# Binder variants against ZapC

The target was the cell division protein ZapC from Vibrionaceae.

Target sequence: MLKPSNVWKWYFDDEAQTLMLDLGQEMVFRVAIDKKHLIPDAFIDTPFSVDDASLFQTYSDAVSALPLTSPRKAELVLNAVAAKRFHKPLLPKSWFFQAQAGNISPDIGAIVELKTEYGSEAFLVIENAGTASLCMHASETPLMLNDTKNMRFCEAIKVMNDRLSTYQQQYDDGSGHYALVG

Starting minibinder sequence: HKIDKSIAMEFLFKLTREDGTLSEPVPAYFVPEGLDKDGNPDYSVQWEDLPPELDTPENRAASAEKLIRLINEQ

In silico complex, binder last:
């Protein structure tokens, strides 16, 4: 599928007013992050770094088991790398989400679940700032936050870690490595 | 002709103008088309607002080739 190369570079397109990733071969990816949420570094031409490629691999591995098509996984991963690199610090907006009993502090690339009174969906953890994490919506099913606001695929939000629960995807519960006694 | 953007993925392509220079990036959409003859996911490249001066067989063929490269992990 899509693989980082040394010609990839970030740039801000003044006409479109959006952050772009030039993929070479006359192809460009438009980053979904709104201009107002971008740090100053997003507005200068910047190589897709070794660190960006490492994040790309980390997020790609994390999303590999999600129920998404390959192009959607690429879209999520590219937006996640962009968010890690260029998203402005956010204040947590935890009031939309129900507190969870878990006491988790997720790593970059963890898949977590967030729950509102309208449902729950999977999110990719972009960064954990200690007590709160920047999370990106990793499901094509919109998550209603209240009766007028929702989150759609690849939208980011910061929430306190006490709103997160571990997402466990089990396809062959009884036939894992340790088949136990299985 | 409207594209269902809830299922389509966007990439932008720099297309070739008549004078041989490249355009600004123009949005194109990968639209799922079910499975191909070998059972692999199939996609088409569709355009919503392609400027007429860029709507050439050469630009459409080049875009289709790039799509094949993006999804050829089969």
């Amino acid at each position: 599928m899509l693989k980082p190369s040394n010609v990839w570079k970030w740039y801000f397109d003044d006409e479109a007013q959006t952050l772009m990733l030039d993929l070479g071969q006359e192809m460009v990816f438009r980053v979904a992050i709104d201009k107002k949420h971008l740090i100053p570094d997003a507005f200068i031409d910047t190589p897709f770094s070794v660190d960006d490629a490492s994040l790309f691999q980390t997020y790609s591995d994390a999303v590999s088991a999600l129920p998404l098509t390959s192009p959607r996984k690429a879209e999520l991963v590219l937006n996640a790398v962009a968010a890690k690199r260029f998203h402005k610090p956010l204040l947590p907006k935890s009031w939309f989400f129900q507190a969870q009993a878990g006491n988790i502090s997720p790593d970059i690339g963890a898949i977590v679940e967030l729950k509102t009174e309208y449902g729950s969906e999977a999110f990719l953890v972009i960064e954990n700032a200690g007590t709160a994490s920047l999370c990106m919506h990793a499901s094509e099913t919109p998550l209603m936050l209240n009766d007028t606001k929702n989150m759609r695929f690849c939208e980011a939000i910061k929430v306190m870690n006490d709103r997160l629960s571990t997402y466990q995807q089990q396809y062959d519960d009884g036939s894992g490595h340790y088949a136990l006694v299985g | 002709h409207k594209i269902d953007k809830s299922i389509a993925m966007e990439f932008l392509f720099k297309l070739t103008r008549e004078d041989g220079t490249l355009s600004e990036p123009v949005p194109a959409y990968f639209v799922p088309e079910g499975l191909d003859k070998d059972g692999n996911p199939d996609y088409s490249v569709q355009w919503e607002d392609l400027p007429p001066e860029l709507d050439t067989p050469e630009n459409r063929a080049a875009s289709a080739e790039k799509l094949i490269r993006l999804i050829n992990e089969q």

All structures and changes in binding described here were computed, and none was measured.

## Step 1: E73G

The swap E73G, in the binder's C-terminal loop, was predicted to strengthen binding greatly over the starting design. Glu73 had rested against target Met1, whereas glycine only grazed target Lys3. The binder shifted: its Ile7 gained a backbone hydrogen bond to target Thr69, and its Met9 replaced its Phe11 against target Phe29. Removing the side chain may have let the binder settle differently. This variant became the template, the design on which further swaps were made.

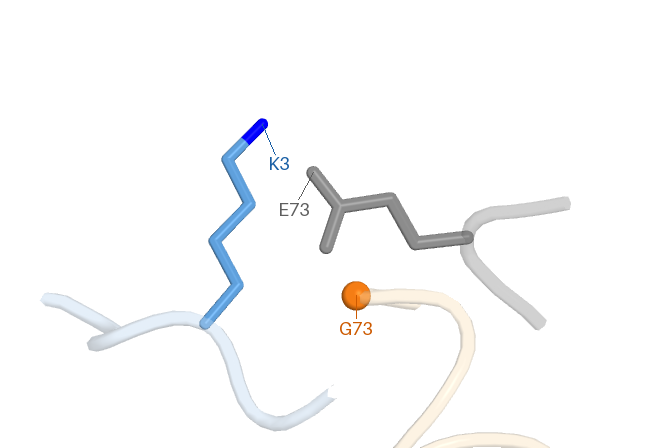
E73G beside target Lys3, with the old binder laid onto the new pose; the old side chain is gray, the new residue orange and the target blue. Each close-up shows one of several predicted models, with close polar atoms joined by dashes; the text follows the consensus of the predictions, so the two can differ.

## Step 2: F30L

F30L, in the binder's second strand, left predicted binding about the same. Phe30 had touched target Met1 and Pro71, and leucine reached only Pro71. Binder Ile7 and Pro32 left target Thr69, while binder Ala8 gained a backbone hydrogen bond to target Arg72, possibly offsetting the losses. The swap was not kept.

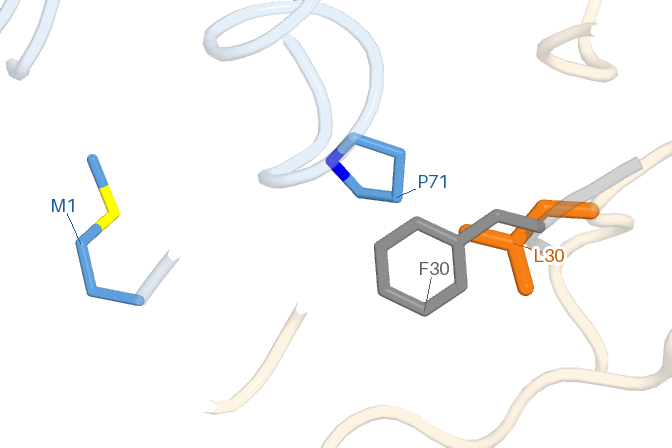
F30L with target Met1 and Pro71.

## Step 3: M9H, F11L and F13K

Together, M9H, F11L and F13K in the first strand ranked far worse than the template. Binder Met9 had lain against target Phe29, Pro71, Ala74 and Glu75, binder Phe11 against target Leu2 and Leu23, and binder Phe13 against target Met27. The variant could not be placed reliably on ZapC. Smaller or more polar side chains probably suited this largely nonpolar surface poorly, though no single swap could be blamed.

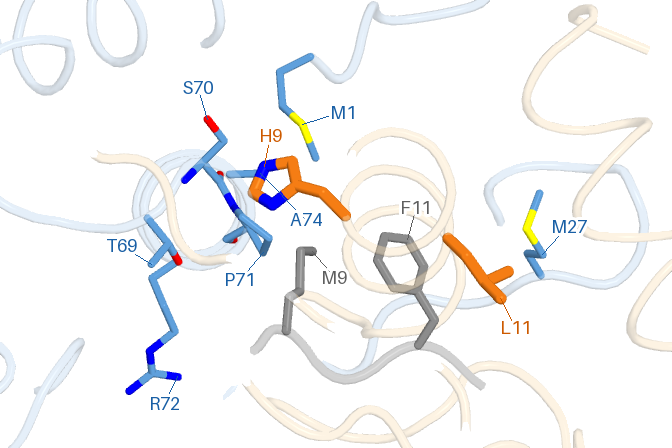
M9H and F11L laid onto the earlier pose, with target Met1, Met27, Thr69, Ser70, Pro71, Arg72 and Ala74.

## Step 4: P41I

In the third strand, P41I came out behind in the prediction. Pro41 had made no consistent contact with ZapC, and isoleucine reached target Thr69. However, binder Ile7 lost its hold on that threonine, binder Leu12 left target Met20, and binder Glu24 approached the similarly charged target Asp13. The new contact apparently did not repay these changes.

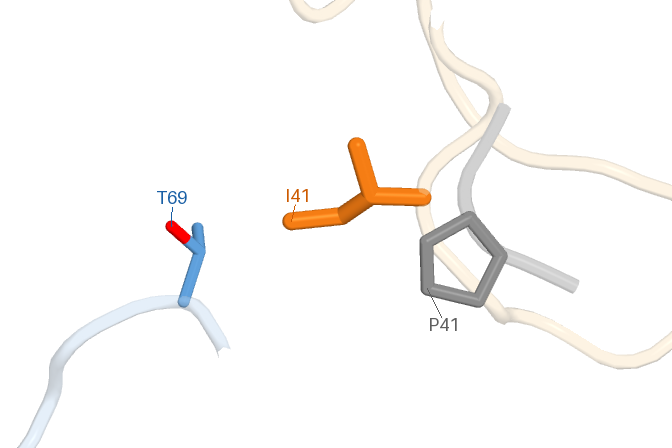
P41I with target Thr69, the old binder laid onto the new pose.

## Step 5: I71M

I71M, near the end of the binder's helix, was far superior by the score. Ile71 had simply leaned on target Met1. Met71 lay against target Leu2 and formed main-chain hydrogen bonds with both Met1 and Leu2. A flexible, unbranched side chain may have allowed the two backbones to approach closely enough to pair. The new template carried E73G and I71M.

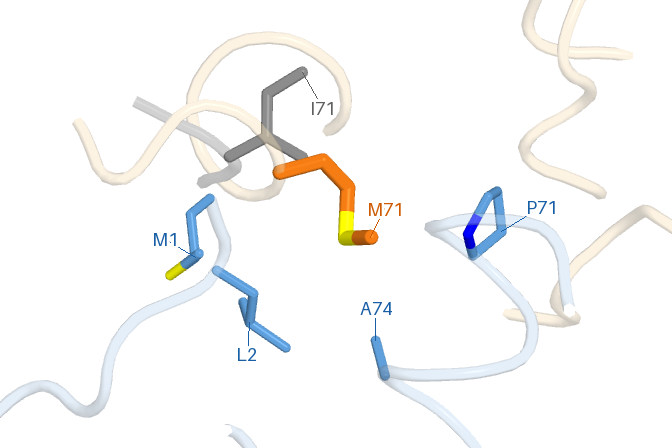
I71M with target Met1, Leu2, Pro71 and Ala74.

## Step 6: K14F, K66E and L67M

Combining K14F in the first strand with K66E and L67M in the helix was predicted to weaken binding sharply. Phe14 preserved the lysine's backbone pairing and side-chain contact with target Glu26. Glu66 still touched target Gln25 but lost the contact with target Met27 and the salt bridge to Glu26, and Met67 only brushed Met27, where Leu67 had rested. Charge reversal near Glu26 was a plausible cause, but it was not tested alone.

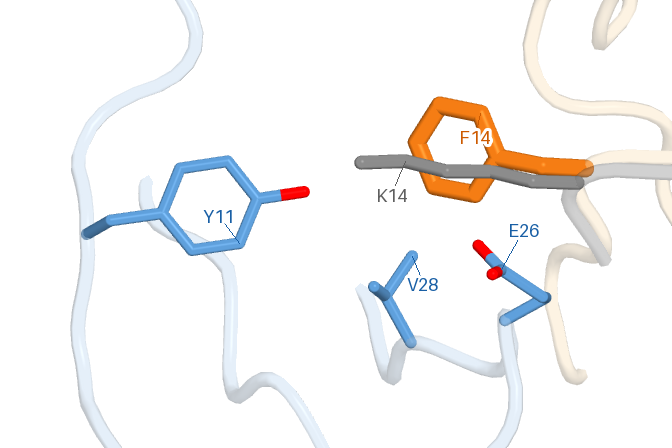
K14F with target Tyr11, Glu26 and Val28.

## Step 7: F30I

On its own, the second-strand swap F30I ranked far worse. Isoleucine touched target Pro71, as phenylalanine had. Binder Ile7 separated from target Thr69 and binder Leu12 from target Met20, while the backbone of binder Ala8 bonded to target Arg72. Much the same rearrangement had accompanied the neutral F30L, so the contacts did not explain the size of the drop.

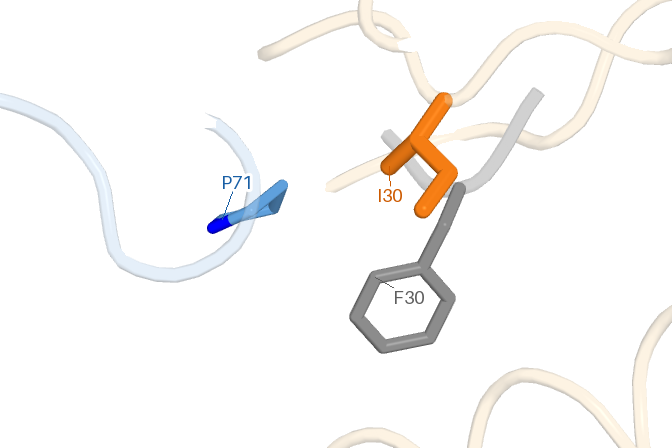
F30I with target Pro71.

## Step 8: E10Q

The prediction put E10Q, in the first strand, far behind the template. Glu10 had formed a salt bridge with target Arg30; the neutral glutamine instead paired with that residue's backbone and touched target Phe29 and Glu75. The pose moved, giving binder Phe11 more nonpolar contact but breaking the hydrogen bonds from binder Ser6 and Ile7 to target Arg72 and Thr69. The repositioning may have mattered more than the missing charge.

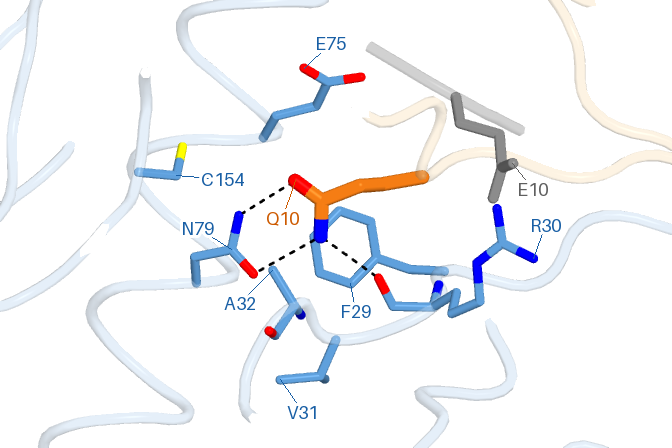
E10Q with target residues including Phe29, Arg30 and Glu75, the old binder laid onto the new pose.

## Step 9: F30L, P32G and G73S

A variant with F30L and P32G in the second strand and G73S in the terminal loop was inferior by the score. Leu30 stayed against target Pro71, but Gly32 gave up most of the proline's contact with target Thr69 and Pro71, and binder Ile7 also left Thr69. Ser73 kept the main-chain bond to target Met1 and added hydrogen bonds to the backbone of target Met1 and Lys3. These polar gains seemingly fell short of the losses, although the swaps' effects could not be separated.

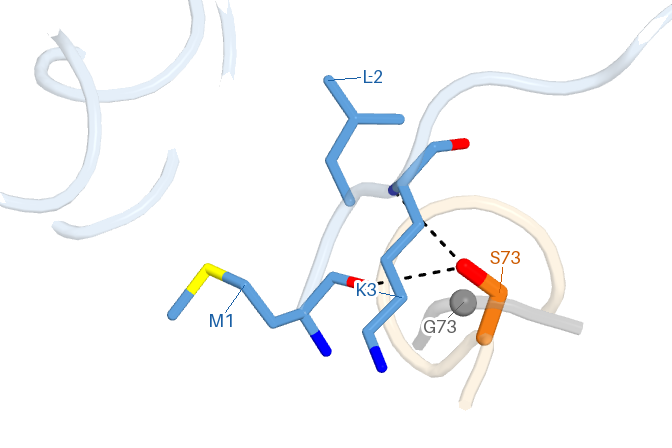
G73S with target Met1, Leu2 and Lys3.

## Step 10: K66Y

Binding was predicted to weaken greatly with the helix swap K66Y. Lys66 had lain along target Gln25 and Met27 while forming a salt bridge with target Glu26. Tyrosine stayed against Gln25 and Met27, touched target Gly24 and hydrogen-bonded to the backbone of target Leu23, but could not replace the charge pairing. Together with step 6, this suggested that the site favored a positive side chain.

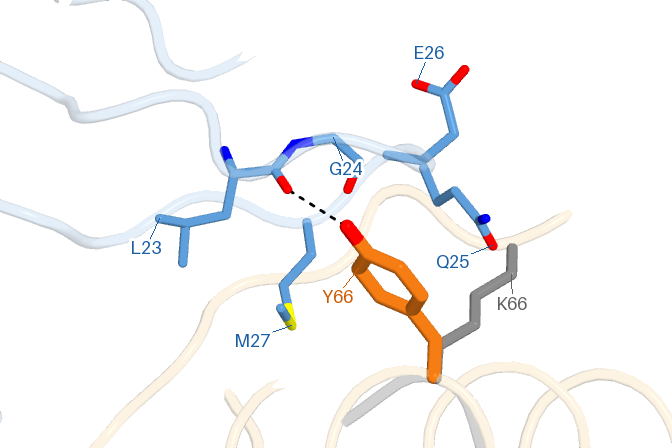
K66Y with target Leu23, Gly24, Gln25, Glu26 and Met27.

## Step 11: S6T

S6T, in the loop before the first strand, ranked about level with the template and was not adopted. Ser6 had made a backbone hydrogen bond to target Arg72, whereas threonine only skimmed target Arg72 and Glu140. That bond therefore appeared to contribute little by itself.

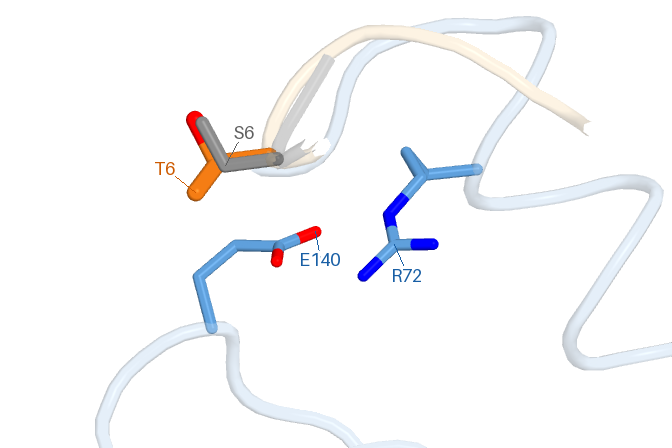
S6T with target Arg72 and Glu140.

## Step 12: M71F

At the end of the helix, M71F ranked worse. The ring kept the methionine's contact with target Leu2 and also reached target Pro71 and Ala74. Its backbone still bonded to target Met1 but no longer to Leu2, and binder Gly73 lost its bond to Met1. As with isoleucine, a less adaptable side chain may have hindered pairing with the target's N-terminus.

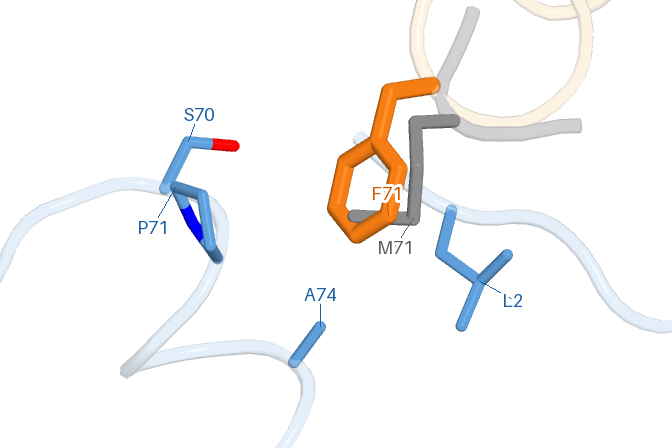
M71F with target Leu2, Ser70, Pro71 and Ala74.

## Step 13: F11Y

The first-strand swap F11Y came out far behind in the prediction. Phe11 had sat against target Leu23, whereas tyrosine lay against target Phe29 and hydrogen-bonded to the backbone of target Pro71. Binder Leu12 also lost target Met20, and binder Lys66 lost target Gln25. Accommodating a hydroxyl in these nonpolar surroundings probably drew the ring from its preferred position.

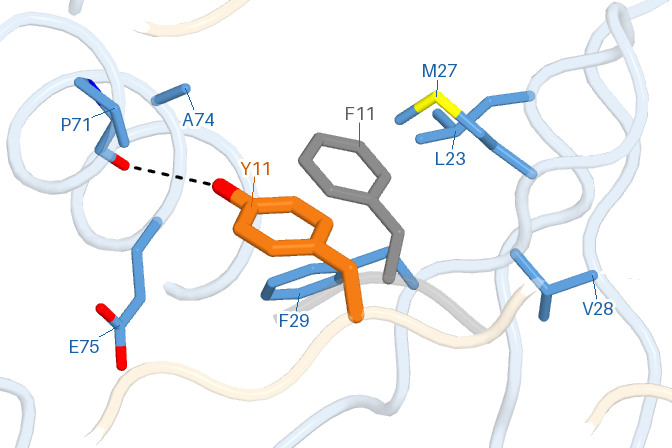
F11Y with target Leu23, Met27, Val28, Phe29, Pro71, Ala74 and Glu75.

## Step 14: F30I, L67A and R69A

F30I in the second strand, joined by L67A and R69A in the helix, was predicted to strengthen binding, and all three entered the template. Contact became marginal between position 30 and target Pro71, and between position 67 and target Met27. Neither arginine nor alanine at 69 engaged ZapC consistently. Binder Phe11 now reached Met27, and the side chain of binder Met71 moved from target Leu2 to Pro71.

Smaller residues may have made room for this repacking. Because F30I alone had ranked far worse, its effect evidently depended on one or both alanines, and no individual swap could be credited.

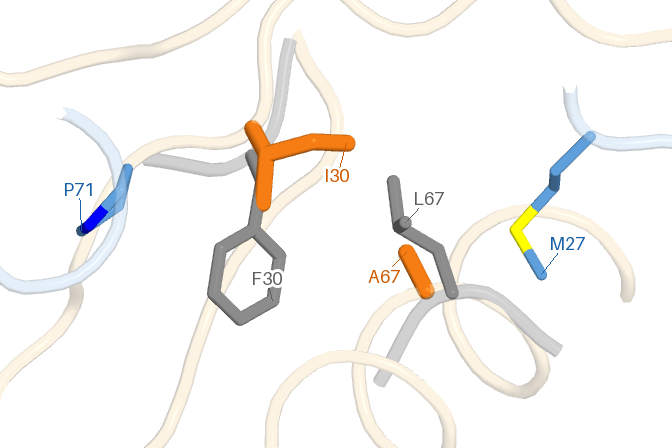
F30I and L67A with target Met27 and Pro71.

## Step 15: L70P

Against the updated template, the helix swap L70P was far inferior by the score. Leu70 had nestled among target Leu2, Leu23 and Met27. Proline retained only Leu2 of these, though it gained a main-chain bond to target Met1, and binder Ile7 and Pro32 came away from target Thr69. Lost hydrophobic contact and proline's tendency to disrupt helices were both likely contributors.

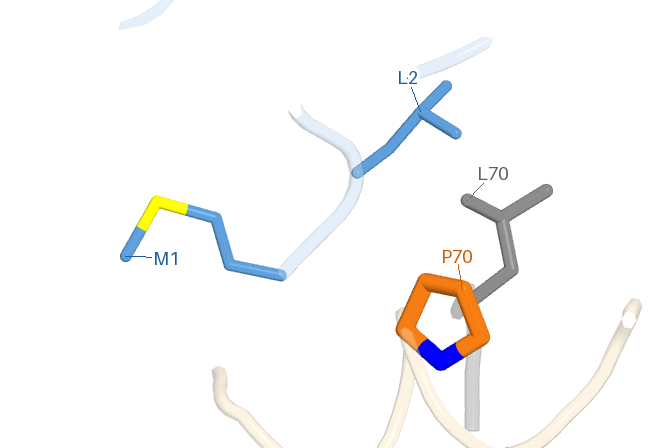
L70P with target Met1 and Leu2, the old binder laid onto the new pose.

## Step 16: E10Y

Predicted binding was essentially unchanged by E10Y in the first strand, so the template kept Glu10. Tyrosine lay against target Arg30 in place of the salt bridge, and binder Phe11 gained contact with target Val28 and Phe29. Aromatic rings can interact favorably with arginine, which may have compensated. Although the template had changed since E10Q, the result suggested that a negative charge was not essential here.

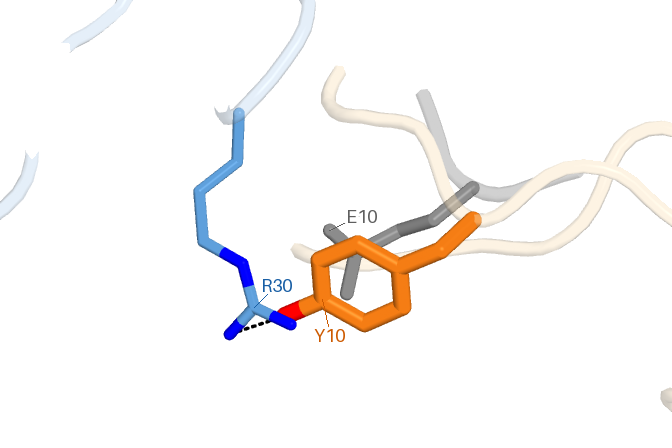
E10Y with target Arg30.

## Step 17: G73I

G73I, in the terminal loop, ranked far worse and was discarded. Gly73 had made a main-chain hydrogen bond with target Met1, whereas isoleucine found no lasting contact. Binder Ile7 lost target Thr69, and binder Pro32 lost target Pro71. Glycine had also outranked glutamate and the variant containing serine, consistent with a need for small size or backbone freedom.

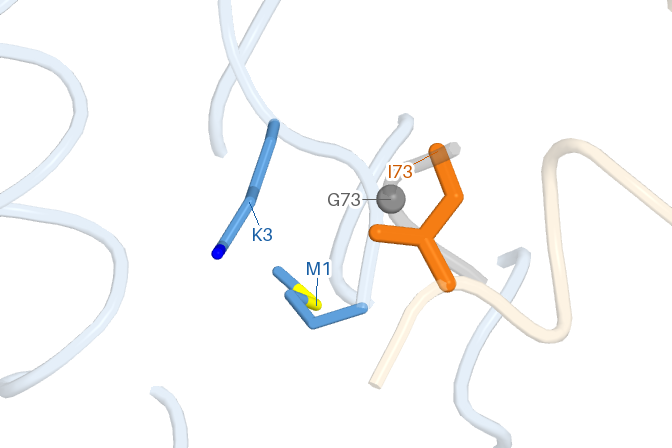
G73I with target Met1 and Lys3.

## The final design and what ZapC favored

The best design was the template from step 14. It carried F30I, L67A, R69A, I71M and E73G, and came out far ahead of the start in the prediction.

Final sequence: HKIDKSIAMEFLFKLTREDGTLSEPVPAYIVPEGLDKDGNPDYSVQWEDLPPELDTPENRAASAEKAIALMNGQ

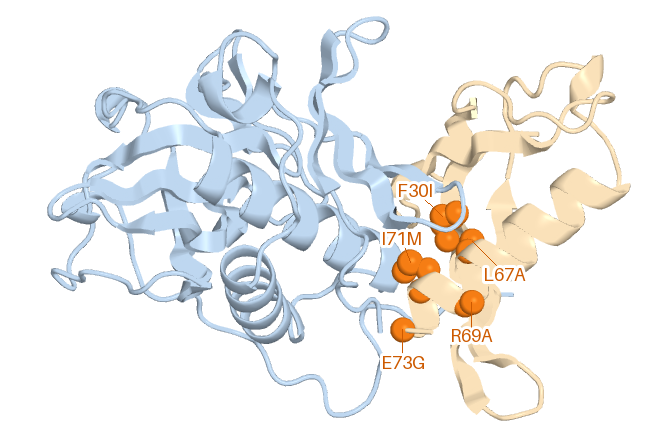
The final complex, with ZapC pale blue, the binder pale orange and side chains that differ from the start as orange spheres.

The predictions favored a binder whose first strand paired, through the backbones of Leu12 and Lys14, with target Val28 and Glu26. Along that strand, nonpolar Met9, Phe11 and Phe13 covered target Leu23, Met27, Phe29, Pro71 and Ala74. In the helix, they favored a positive residue at 66 facing target Glu26, leucine at 70 against the nonpolar patch, and flexible methionine at 71, which joined glycine at 73 in bonding to the target's N-terminal backbone.

Binder position 10 accepted glutamate or tyrosine against target Arg30, and position 6 accepted serine or threonine. Position 30 tolerated leucine in an early template, but isoleucine was favored only alongside alanines at 67 and 69.

The predictions argued against glutamine at 10, a hydroxyl on the ring at 11, isoleucine at 41, loss of the positive charge at 66, proline at 70, isoleucine or phenylalanine at 71, and bulk at 73. Added contacts often failed to help when existing backbone pairing or hydrophobic contact was lost with them.